# Mutating a minibinder against a conserved domain protein from Aquificota

Target sequence: MEIKVKYRGKEQVLRFDKEKVTASDILKALGLSSEHAFVAKNGEIASEDEIISPEDSIKVVNAISGG

Starting binder: SELEFLRSLADQARKHLVEPENDTVKLSDVERFVRENPDAEKELSLFSGPNGRKIAQLWRELRQAAADGDLIRAVRYARKLYIEVKRAIKELEQ

This is the structural model for those sequences.
């Protein structure tokens, strides 16, 4: 399964060898922690276990510790 | 109404947390979200049923995390808050 994601103004395609891909899988493929990042699925924040399909518009948002 | 308030709160959360500059949430984004909704806890406490209490609790935790300067906790509660607000909106629209 191939999922197109937008992150930091850049589109990329992620490949998964399984039928059920979750928001958590997207973050792991990008090397991001679910503690510091989340997936927006079709303009809405997705929970970690939310199922993602190839038709979904996927954006990843990261949090930066500030001070 | 409850629905109008929740839609407004969801729109504000989306603006600050789902569509942040450079796809990156900073503590100042969370602080702005909290500051721009000063009556949120009061409004949520006026709701009938459990959704108001649940969302108000998440709002209080978000505000405390932001006050503590704890970005990771703040984002965690903001995410939970957004999900619950959207769920409550769907319930009211049915």
């Amino acid at each position: 399964m191939e999922i197109k994601v937008k992150y930091r103004g850049k589109e990329q395609v992620l490949r998964f060898d399984k039928e059920k891909v979750t928001a958590s899988d997207i973050l792991k493929a990008l090397g991001l922690s679910s503690e510091h990042a989340f997936v927006a699925k079709n303009g809405e924040i997705a929970s970690e276990d939310e199922i993602i399909s190839p038709e979904d518009s996927i954006k990843v948002v990261n949090a930066i510790s500030g001070g | 109404s409850e629905l109008e308030f929740l839609r407004s709160l969801a729109d504000q959360a989306r603006k600050h947390l789902v569509e942040p500059e450079n796809d990156t949430v900073k503590l100042s984004d969370v602080e702005r979200f909290v500051r721009e909704n000063p009556d949120a806890e009061k409004e949520l406490s006026l709701f009938s049923g459990p959704n108001g209490r649940k969302i108000a609790q998440l709002w209080r935790e978000l505000r405390q995390a932001a006050a503590d300067g704890d970005l990771i906790r703040a984002v965690r509660y903001a995410r939970k808050l957004y999900i619950e607000v959207k769920r409550a909106i769907k319930e009211l629209e049915q």

All structures and binding outcomes here come from computational predictions, not measurements.

## V25Q and I83V

Q: For binding to the target, is the V25Q/I83V mutant an upgrade or a downgrade?

A: Neither; a predicted sideways move. These mutations make a binder loop more polar and trim a side chain in helix 5, but neither design docks reliably. The starting binder remains the parent, the best design so far.

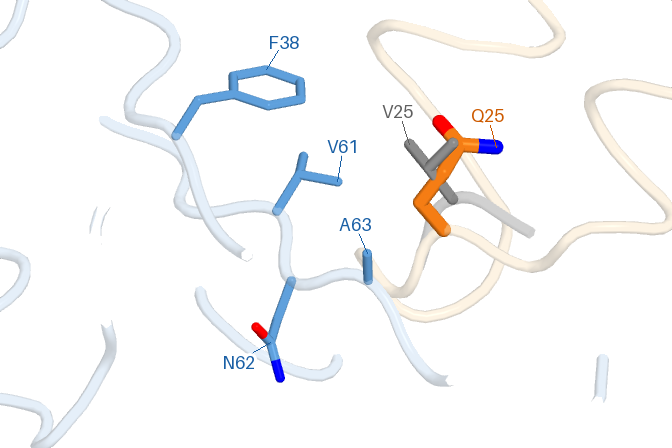
V25Q, with the old side chain gray, the new one orange, and target F38, V61, N62 and A63 blue. In every panel, a dashed line is a polar contact in that particular model; the description keeps to bonds found in a majority of the models.

## E19A, D23R and L71G

Q: Might E19A, D23R and L71G make this a weaker binder?

A: Yes, it is predicted to be weaker. Two acids and a helix 5 leucine disappear, but without dependable docking, contacts cannot explain the decline.

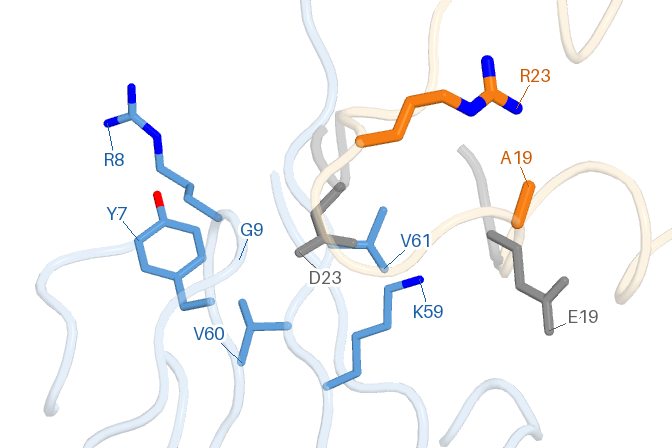
D23R and E19A, with target Y7–G9 and K59–V61.

## D23L, Y82D and I83L

Q: Is the D23L/Y82D/I83L mutant better, worse or the same as the parent?

A: Worse, as modelled. The binder's loop loses a charge and helix 5 trades an aromatic ring for one. Placement remains uncertain, as does the cause.

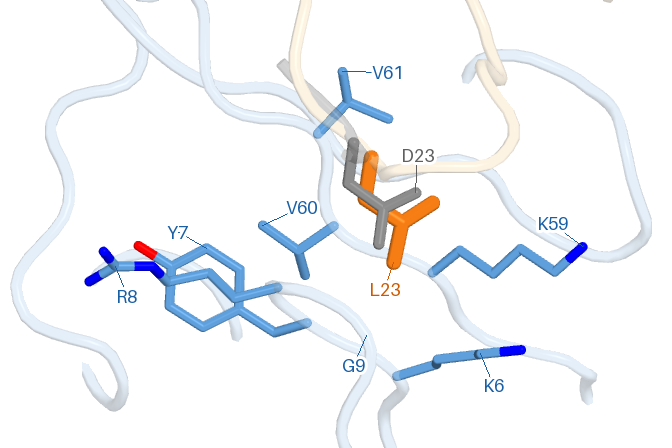
D23L, with target K6–G9 and K59–V61.

## L17E, P20L and V25F

Q: Would ordering L17E/P20L/V25F give me a better binder?

A: No, expect a worse one. Helix 1 gains an acid and the following loop gains bulky hydrophobic groups, yet no convincing binding arrangement emerges.

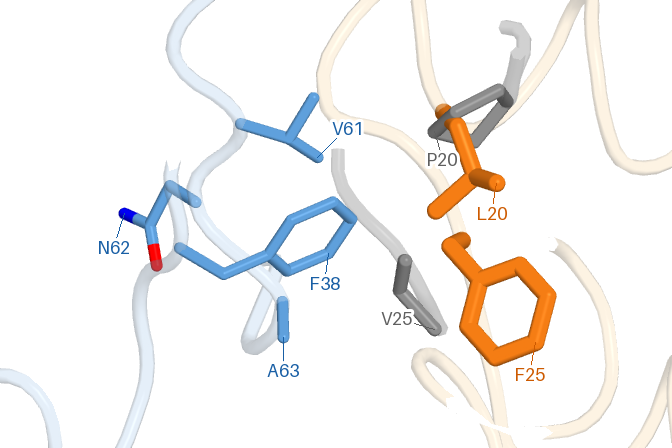
V25F and P20L, with target F38 and V61–A63.

## N22E and L71I

Q: Is N22E with L71I an upgrade or a downgrade?

A: Neither; predicted binding hardly moves. An added loop charge and a reshaped hydrophobic side chain leave the docking unresolved, and the parent stays.

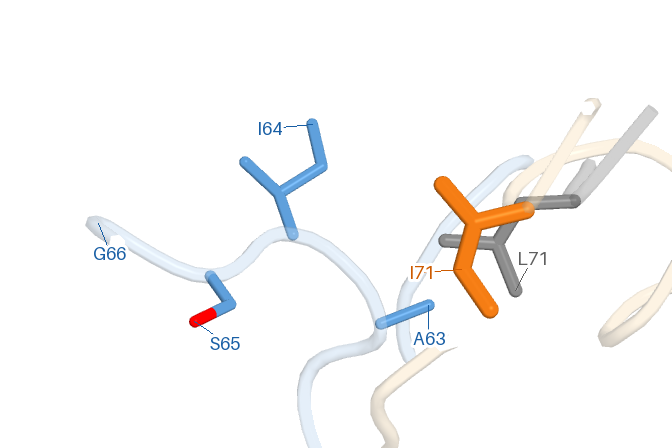
L71I, with target A63–G66.

## E19H

Q: I was wondering, does E19H weaken binding?

A: No; predicted binding is far stronger, in fact. The binder now docks in a defined way, although H19, in helix 1, only grazes target K59. That contact hardly explains the gain; perhaps removing the acid matters more than adding histidine. E19H is carried forward.

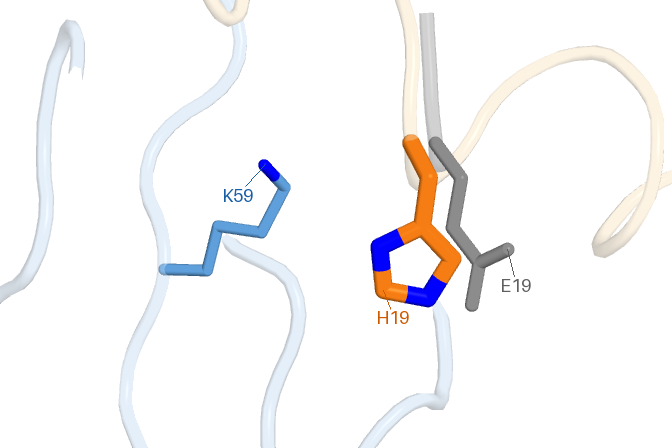
E19H, with target K59.

## L71V

Q: Can you tell me whether L71V is better, worse or the same?

A: Worse, by prediction. Leucine rests against target A63, whereas the shorter valine meets target S65. Binder P20 and Y82 also lose their packing against target V61 and E44, respectively. New hydrogen bonds from the backbones of binder H19 and N22 to target K59 apparently do not compensate.

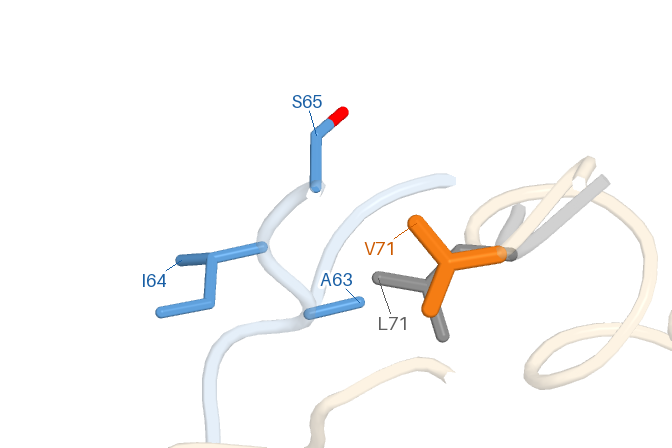
L71V, with target A63, I64 and S65.

## P20T, D23W and R79K

Q: Would ordering P20T/D23W/R79K improve on the parent?

A: No, it is computed to be equivalent, so the parent stays. W23 lies along target K6–G9, giving up aspartate's salt bridge to target K59 but keeping the backbone hydrogen bond with target N62. K79 preserves a salt bridge to target E48, while T20 loosens contact with target V61. Gains and losses may cancel.

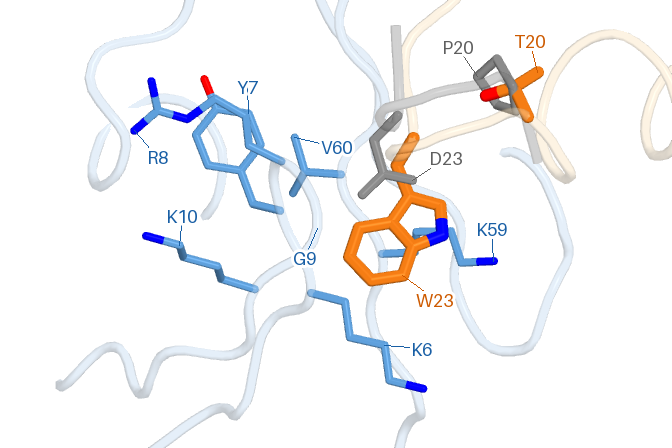
D23W and P20T, with target K6–K10, K59 and V60.

## T24Q, L71V and I83L

Q: Is the T24Q/L71V/I83L mutant an upgrade or a downgrade?

A: A predicted upgrade, and the new parent. The longer Q24 settles against target I64, which threonine only brushes. V71 meets target A63 and S65, and L83 keeps contact with target S47 but not A46. Since L71V alone is unfavorable, its companions probably supply the benefit or change how it fits.

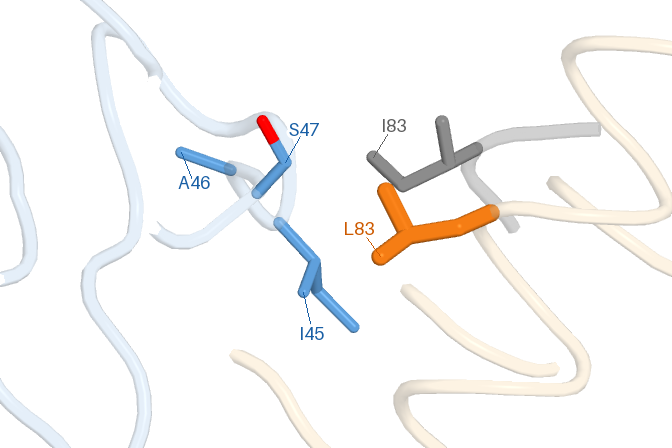
I83L, with target I45, A46 and S47.

## E21A, D23G and R79A

Q: Might E21A, D23G and R79A weaken binding?

A: No, modelled binding strengthens, and all three are kept. The salt bridges from D23 to target K59 and from R79 to target E48 vanish, and both alanines make only glancing contacts. However, G23 retains the backbone bond with target N62, while binder L17 and V18 gain packing against target I45 and A40. Smaller side chains may let the binder seat better.

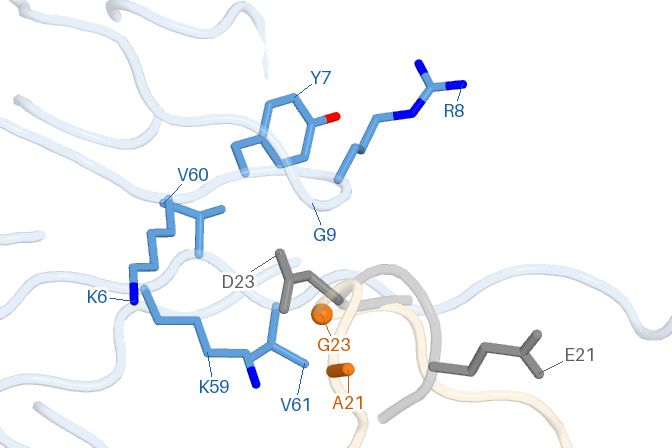
D23G and E21A, with target K6–G9 and K59–V61.

## K26F and Y82R

Q: Is K26F with Y82R better, worse or the same as the parent?

A: Far worse, in the prediction. Binder position 26 contacts target I64 either way. Y82 hydrogen-bonds to target E44 and leans on target I45; arginine instead forms salt bridges with target E44 and E50. Meanwhile, binder L17 and V18 lose their packing, suggesting that the new arrangement comes at helix 1's expense.

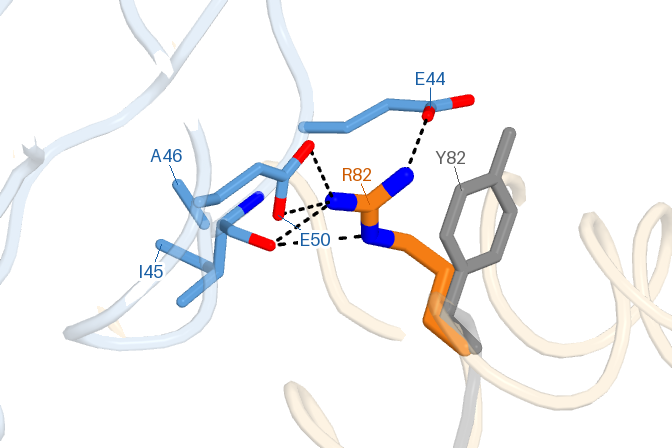
Y82R, with target E44–A46 and E50, the old binder overlaid on the new pose.

## A21F, L27Y and L83F

Q: Would ordering A21F/L27Y/L83F get me a better binder?

A: No, expect a far worse one. In the parent, A21 and L27 skim the target, and L83 sits against target A46 and S47. With three aromatic replacements, reliable docking disappears. Crowding is plausible, but no single mutation can be blamed.

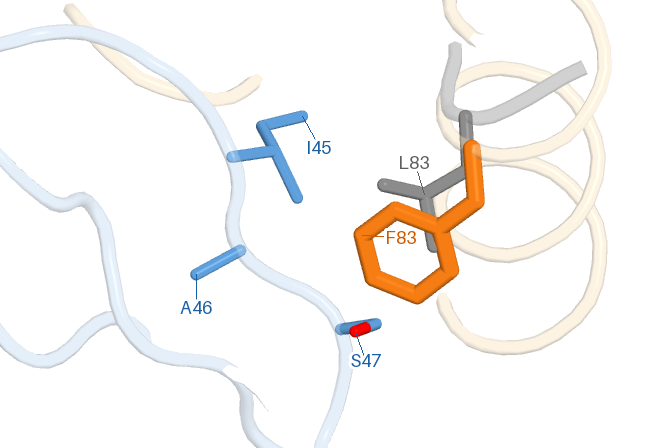
L83F, with target I45, A46 and S47.

## L27M

Q: Is L27M an upgrade or a downgrade?

A: Neither; a computed sideways move, and it is not kept. This helix 2 leucine scarcely reaches target I64, and methionine makes no lasting contact, so little seems at stake.

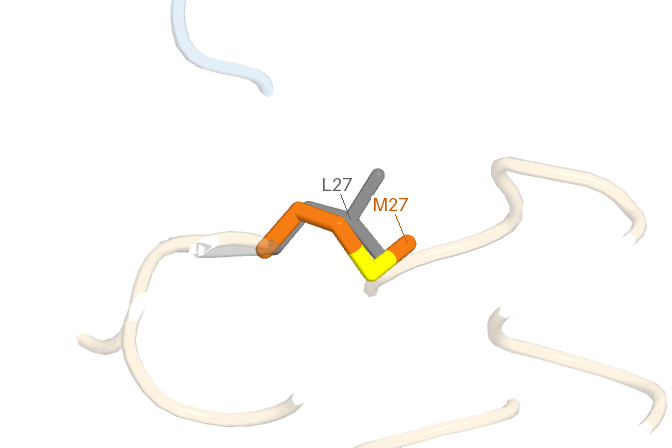
L27M, with no target residue near enough to draw.

## P20A and I72A

Q: Could you tell me if P20A with I72A makes a weaker binder?

A: Not weaker; it is predicted stronger and becomes the parent. A72 still nestles against target H36, while binder position 20 loses its backbone bond to target K59. Binder V18 shifts from target A40 to F38, and binder L17 leaves target I45. Binder N22 and R76 gain packing against target G9 and E35, respectively. Reduced bulk may again improve the fit.

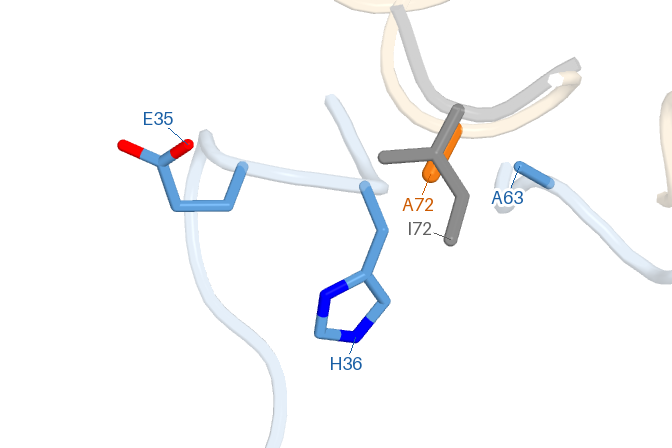
I72A, with target E35, H36 and A63.

## R7K and L46A

Q: Is the R7K/L46A mutant better, worse or the same?

A: About the same, as modelled, so the parent stays. These positions, in binder helices 1 and 3, make no persistent target contact before or after.

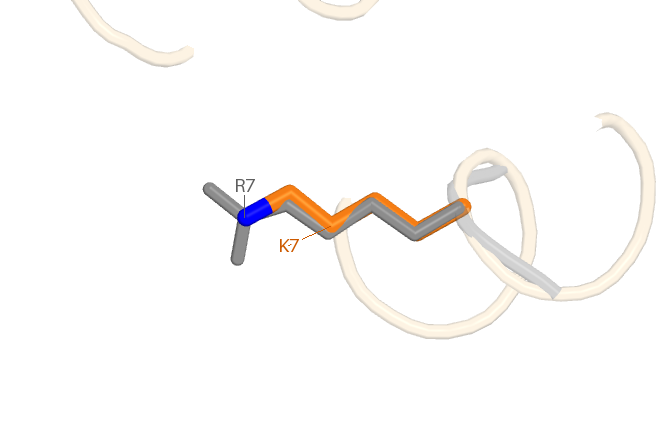
R7K, with no target residue near enough to draw.

## L27M, A72G and L83A

Q: Would ordering L27M/A72G/L83A give me a better binder?

A: No, a far worse one is predicted. G72 loses alanine's packing against target H36, A83 only brushes target S47 and E50, and binder N22 slips from target G9. Because L27M is neutral in an earlier parent, the helix 5 truncations are the likelier causes. Glycine may also destabilize that helix.

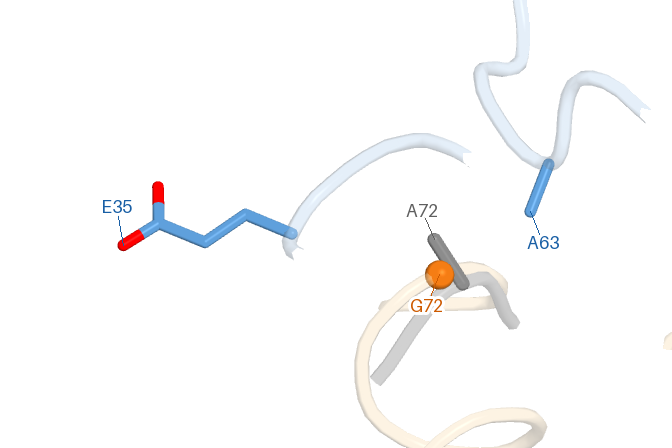
A72G, with target E35 and A63, the old binder overlaid on the new pose.

## N22G and E31Q

Q: Is N22G with E31Q an upgrade or a downgrade?

A: A predicted downgrade. N22 fits against target G9, which glycine merely grazes, and binder V18 and A79 lose their packing against target F38. Binder position 31 has no steady contact either way, making the loop mutation the likelier cause.

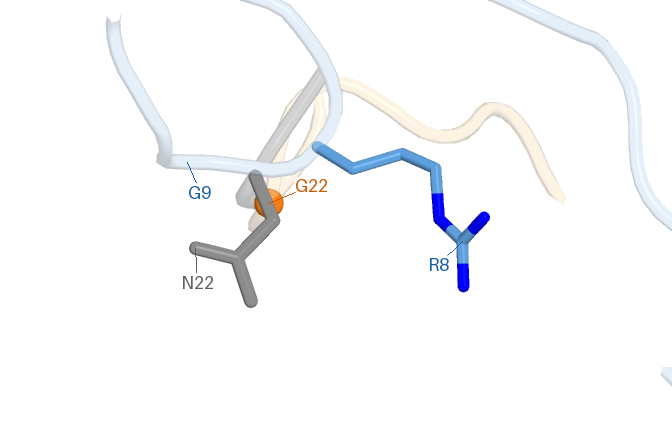
N22G, with target R8 and G9.

## The resulting design

The best design carries E19H, P20A, E21A, D23G, T24Q, L71V, I72A, R79A and I83L. It docks convincingly and is predicted to bind far better than the start.

Final binder: SELEFLRSLADQARKHLVHAANGQVKLSDVERFVRENPDAEKELSLFSGPNGRKIAQLWRELRQAAADGDVARAVRYAAKLYLEVKRAIKELEQ

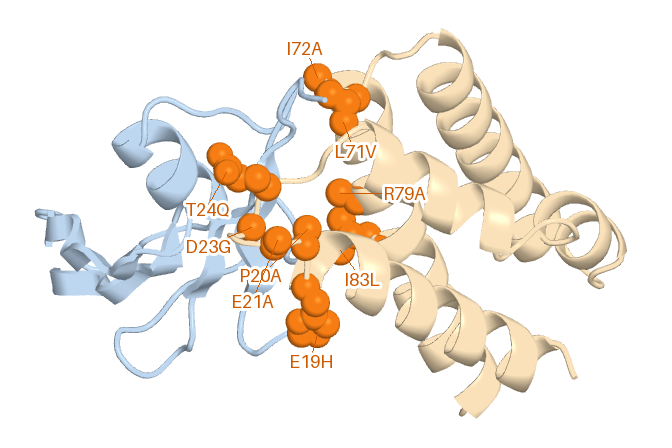
The final complex, with the target pale blue, the binder pale orange and mutated side chains as orange spheres.

## What this target wants

The predictions favor a binder loop that pairs backbone to backbone with the target: G23 with target N62, and V25 with target N62 and I64. Alongside, the binder's amide side chains N22 and Q24 rest against target G9 and I64.

They also favor aliphatic side chains around target F38, supplied by binder L17, V18, V75 and A79, with binder V71 covering target A63. Alanine at binder position 72 suits target H36, and leucine at 83 reaches target S47. Binder Y82 offers a ring to target I45 and a hydrogen bond to target E44. Basic binder residues complete the interface, R14 and K86 pairing with target E44, and R76 with target E35.

The predictions disfavor combined aromatic bulk at binder positions 21, 27 and 83, glycine at 22 or 72, alanine at 83, and arginine at 82, though each warning comes from grouped mutations. Overall, they appear to reward snug packing and backbone pairing over extra salt bridges.